The target was mouse ephrin-A5, specifically its receptor-binding domain: ADRYAVYWNSSNPRFQRGDYHIDVCINDYLDVFCPHYEDSVPEDKTERYVLYMVNFDGYSACDHTSKGFKRWECNRPHSPNGPLKFSEKFQLFTPFSLGFEFRPGREYFYISSAIPDNGRRSCLKLKVFVRPTN

The starting design was a minibinder of 92 residues: GPREFSFREKKELAREILKSYRRYKKENPQDFGGTEEHLFRTFNLFLTDFFEERGLRVSIRQLEEILKILGEIDPSLKEFLERFMEFLKRNQ

The site spanned strands and loops of the target. The strands presented Y29, R71, E73, K85, F86, S87 and K89. One loop carried R76, N81, P83 and L84, and another the hydrophobic F96 and L98. The binder met the first loop with a loop of its own, around P29 and Q30, laid helix 2 against the strands, and reached the hydrophobic pair with side chains from helices 2, 3 and 4. All structures and binding effects described here were computed, and none was measured.

The first candidate carried H38N, in binder helix 2, and predicted binding was about the same as for the starting design. Asparagine rested against target F86, as histidine had. Elsewhere, binder L47 and I60 reached target F96, while binder G33 lost a backbone hydrogen bond to target R76. The smaller side chain apparently sufficed, but the starting design remained the running best.

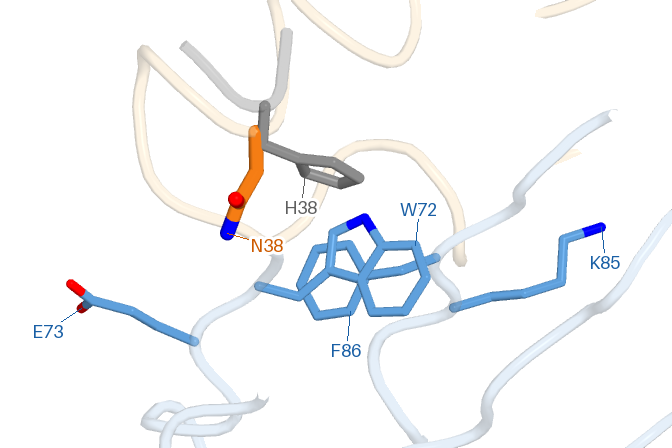
H38N is shown near target W72, E73, K85 and F86, with the old side chain in gray, the new one in orange and target residues in blue. Throughout, dashed lines are the polar contacts of just the one model drawn; a bond that most other predictions lack is treated as absent in the text.

H38W and E52D, both in helix 2, came together, and predicted binding was far weaker. Binder H38 had touched target F86, and binder E52 had formed a salt bridge with target K89. The altered binder could not be placed reliably on the target, so there were no new contacts to read, and this candidate alone could not separate the replacements. Neither was kept.

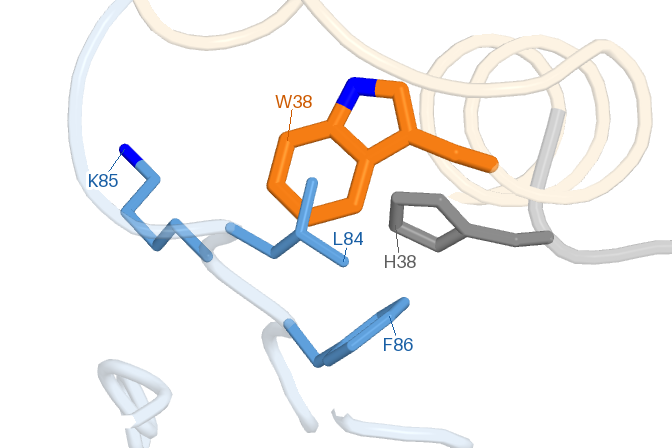
H38W is shown with target L84, K85 and F86.

The pairing of F40P in helix 2 with I60L in helix 3 was predicted to be harmful and was dropped. The original residues had only grazed target L98 and P95, respectively, and the new complex had no dependable geometry. Proline lacks the backbone hydrogen that a helix uses for hydrogen bonding, so a disturbed helix 2 was a plausible cause, although F40P was not tested alone.

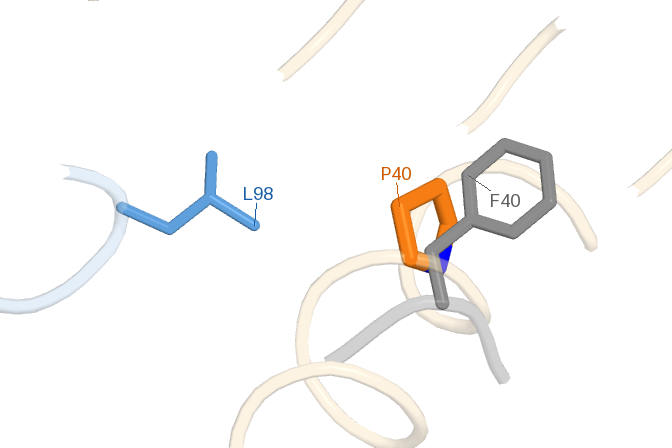
F40P is shown beside target L98.

L63F, in helix 3, was predicted to be harmless, with no gain to displace the running best. Leucine had lain against target F96, whereas phenylalanine found no lasting contact. Binder F51 and L88 also left that ring, but binder I60 reached it and binder N44 hydrogen-bonded to target S97. The gains may have offset the losses.

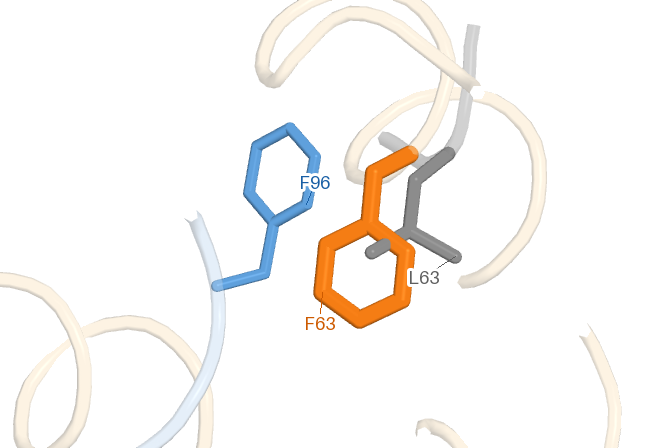
L63F is shown with target F96.

With the loop replacements Q30V and Q92Y, predicted binding was weaker, and the pair was discarded. Binder Q30 had leaned on target P83 and hydrogen-bonded to the backbone of both that residue and target K85. Binder Q92 had merely brushed target F96 and S97. No trustworthy arrangement emerged afterward. Valine lacks glutamine's reach and polar amide, which might have mattered, but the blame could not be assigned to either replacement.

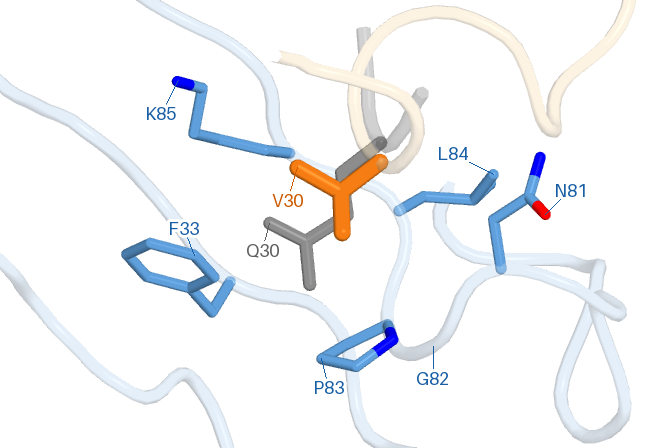
Q30V is shown among target F33, N81, P83 and K85.

H38W on its own was predicted to be very harmful and was rejected. Histidine's contact with target F86 again gave way to an uncertain placement of the binder. Tryptophan was thus enough to cause a large loss without E52D. Since asparagine had been tolerated, the likely problem was too much bulk against the target strand.

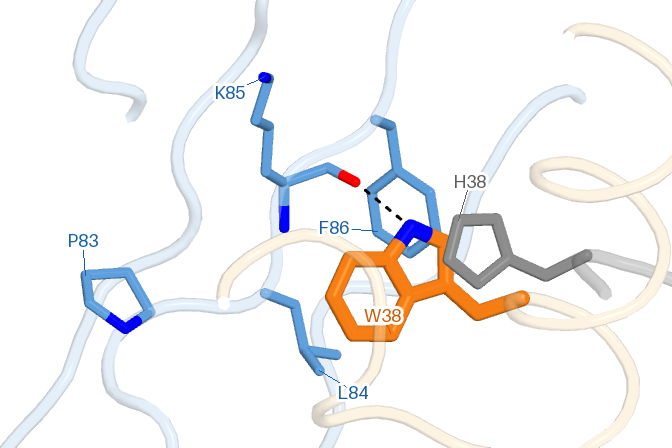
H38W is shown alongside target P83, L84, K85 and F86.

The next candidate combined D31S in the binder loop with E52D in helix 2, and predicted binding was far stronger. Serine gave up aspartate's salt bridge to target K85 and only skimmed that lysine, while the shorter acid at binder position 52 kept the bridge to target K89. Binder P29 gained a backbone hydrogen bond to target N81, and binder I60 met target F96. A small neutral residue may have let the loop settle better, though neither replacement could take sole credit. This became the running best.

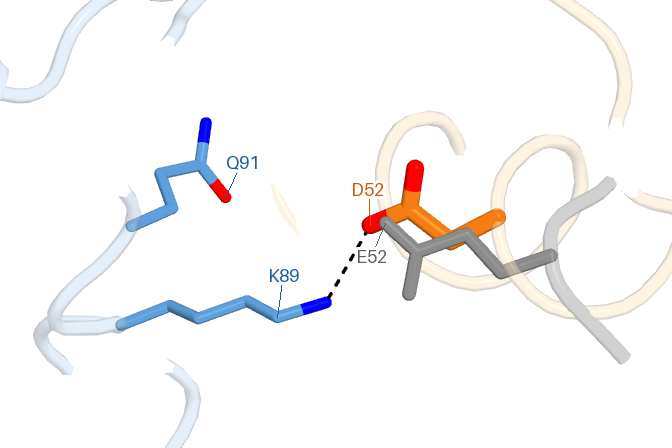
E52D is shown with target K89 and Q91.

E4K, in the loop at the binder's N terminus, was predicted to be helpful. Neither glutamate nor lysine touched the target consistently, so the contacts did not explain the benefit of reversing this charge. It joined D31S and E52D in the running best.

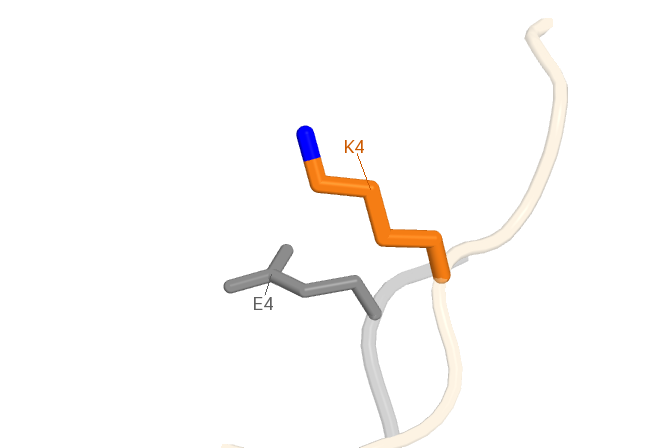
E4K is shown, with no target residue near enough to be drawn.

After Q30E in the binder loop, predicted binding was much weaker. Glutamine had nestled against target F33 and P83 and hydrogen-bonded to the latter's backbone. Glutamate lost those contacts, kept the backbone pairing with target K85 and added a salt bridge to that lysine. An amide can donate a hydrogen bond to a backbone carbonyl and a carboxylate cannot, which probably made this a poor exchange. Glutamine stayed.

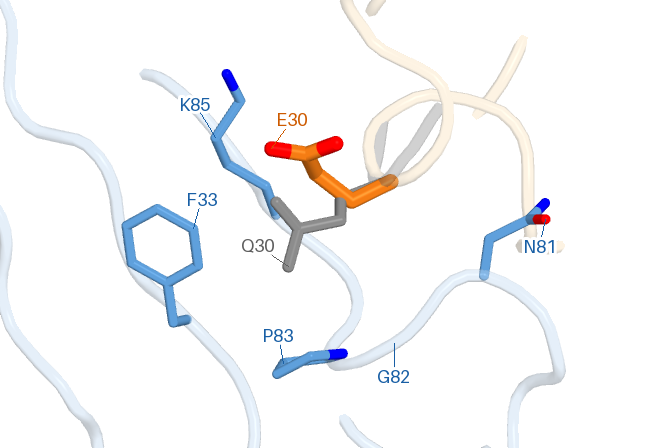
Q30E is shown with target F33, N81, P83 and K85.

At the neighboring loop position, S31E was predicted to be harmful. Where serine had scarcely reached target K85, glutamate lay along it and formed a salt bridge, while binder H38 lost touch with target L84. Designs with either acid at position 31 had now fared worse than those with serine, suggesting that pairing with this lysine cost something in fit. Serine was retained.

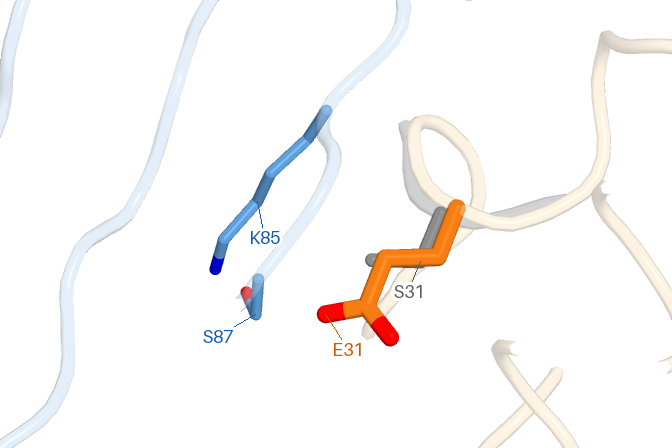
S31E is shown next to target K85 and S87.

L45D, in helix 2, made predicted binding far weaker and was not kept. Leucine had covered target S87 and K89, but aspartate made only glancing contact with the serine and no salt bridge to the lysine. Despite new hydrogen bonds elsewhere, binder P29 left target N81 and binder Q30 lost its bond to target P83. The spot seemed to need nonpolar bulk, and a short acid is costly to strip of water.

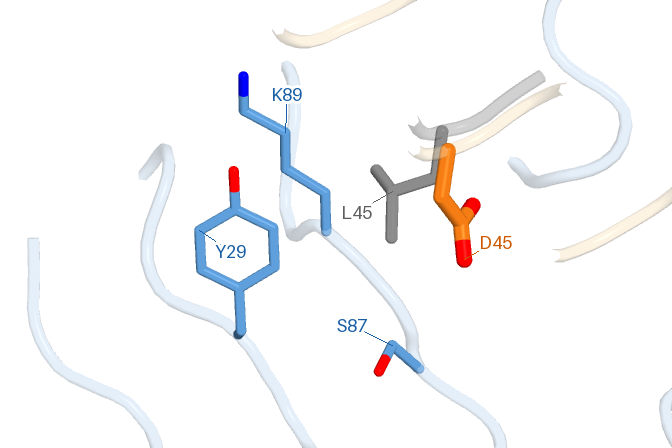
L45D is shown amid target Y29, S87 and K89.

The loop replacement P29H was predicted to be strongly harmful. Histidine still touched target N81, as proline had, and made a backbone hydrogen bond to it. Farther away, contacts shifted in both directions, with binder H38 leaving target L84 and binder N91 leaving target L98. The local contacts did not account for so large a loss, though proline's rigidity may have held the loop in shape. Proline remained.

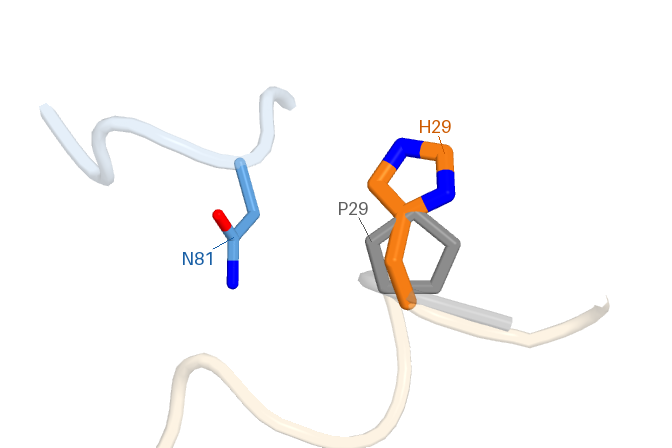
P29H is shown beside target N81.

With N44F in helix 2, predicted binding was weaker. Asparagine had touched target L98, and phenylalanine spread across target F96, L98 and G99. The binder loop gained contacts too, but binder Q30 and R41 lost hydrogen bonds to the target backbone, and binder L45 lost target K89. The ring may have enlarged its own patch by unseating others. The running best stood.

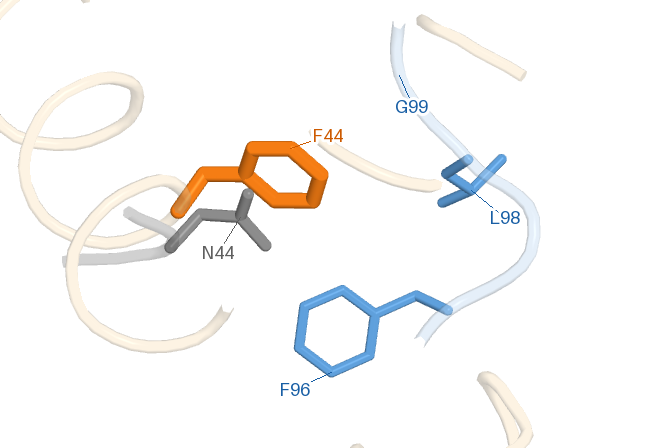
N44F is shown with target F96, L98 and G99.

G34W, in the binder loop, was predicted to be slightly harmful and was set aside. Glycine had hardly met target R76 and L84, whereas tryptophan pressed against both and against target N75. The extra surface brought no benefit, perhaps because the loop relied on glycine's backbone freedom.

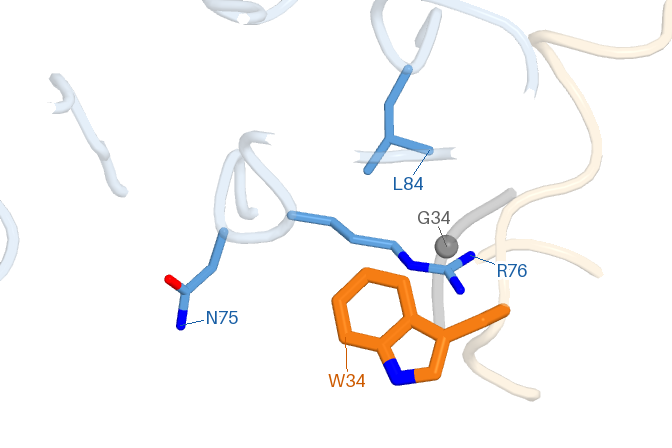
G34W is shown near target N75, R76 and L84.

When helix 2 received D49W, predicted binding was weaker. Aspartate had sat against target Y29, hydrogen-bonded to it and formed a salt bridge with target K89. Tryptophan kept only a faint contact with the tyrosine, and binder L45 also lost the lysine. A compact acid able to serve both partners seemed the better match, and it was retained.

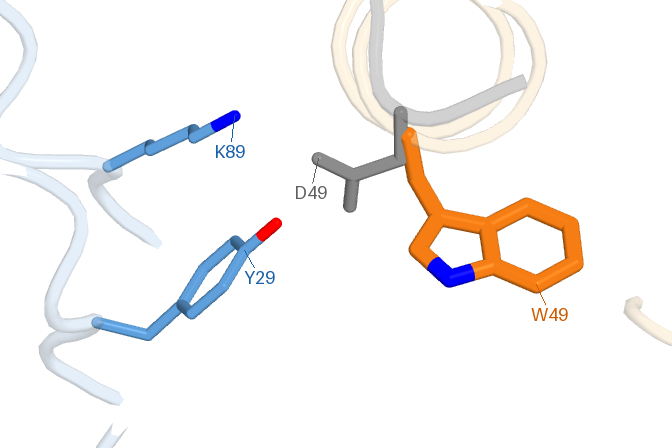
D49W is shown with target Y29 and K89.

Q92H, at the binder's C terminus, left predicted binding essentially unchanged. Glutamine had lightly touched target S97, and histidine was similarly loose near target P95, S97 and L98. Binder R57 gained target P95 as binder N91 lost target L98. This peripheral position appeared tolerant of the exchange, which was not carried forward.

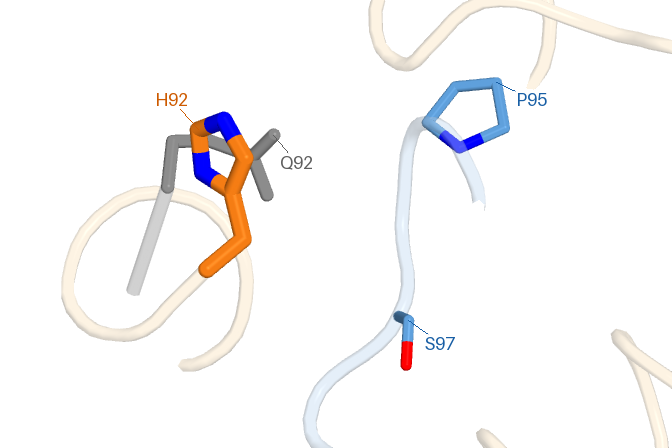
Q92H is shown alongside target P95 and S97.

H38N was then tried on the running best carrying E4K, D31S and E52D, and it was predicted to be helpful. Here histidine had touched target L84 and F86 and hydrogen-bonded to the backbone of target K85. Asparagine kept the phenylalanine contact and bonded instead to the backbone of target E73. Binder S31 took up a bond to the target K85 backbone, and binder T35 reached target E73. The same replacement had been neutral in the starting design, so its value seemed to depend on its surroundings, possibly on that serine. It entered the running best.

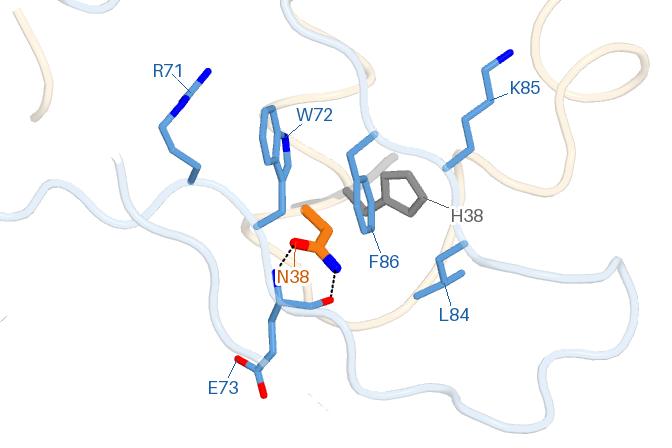
H38N is shown among target E73, L84, K85 and F86.

D52F, in helix 2, was predicted to be harmless but offered no advantage and was not adopted. The salt bridge to target K89 gave way to a contact between the ring and target N27, and binder R41 came against target L98. The bridge appeared dispensable, perhaps because binder D49 still paired with the same lysine.

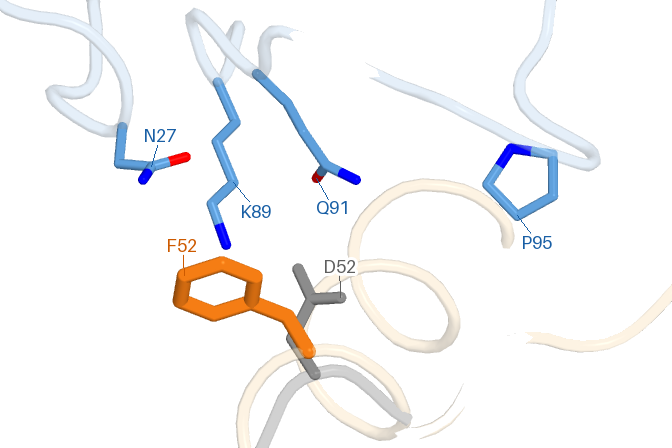
D52F is shown with target N27, K89, Q91 and P95.

The best design overall carried E4K, D31S, H38N and E52D, with a confidently modelled interface and far stronger predicted binding than the start: GPRKFSFREKKELAREILKSYRRYKKENPQSFGGTEENLFRTFNLFLTDFFDERGLRVSIRQLEEILKILGEIDPSLKEFLERFMEFLKRNQ

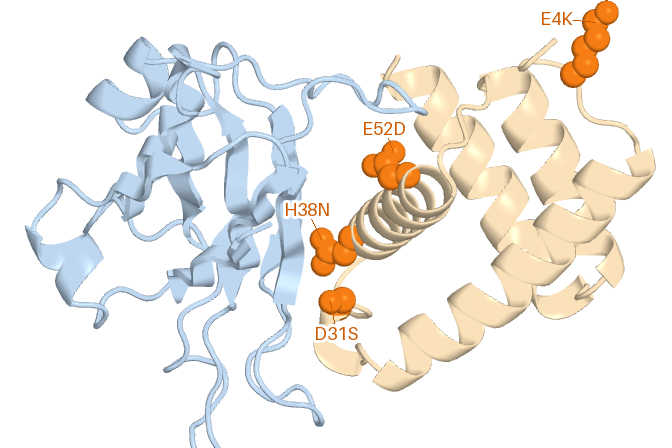
The whole final complex is shown with the target in pale blue, the binder in pale orange and the side chains that differ from the start as orange spheres.

The predictions favored a binder loop that followed the target backbone from N81 to K85. That meant proline at binder position 29, a neutral amide at 30, a small uncharged serine at 31 and, more mildly, glycine at 34. Along helix 2 they favored compact polar asparagines at 38 and 44, nonpolar leucine at 45 over target S87, and aspartate at 49 to engage target Y29 and K89. Binder L47, F51, V58, I60, L63 and L88 formed a hydrophobic cradle for target F96, although most of these were never varied. Binder positions 52 and 92 allowed some freedom, and lysine at 4 was preferred for no visible reason.

The predictions disfavored acids at binder positions 30, 31 and 45, despite the target lysines nearby. They also went against histidine at 29, large aromatic side chains at 38, 44 and 49, and possibly proline within helix 2. On this target, a new salt bridge or a broader contact did not by itself strengthen predicted binding, and the favored side chains were those that preserved hydrogen bonds to the target backbone and the fit of their neighbors.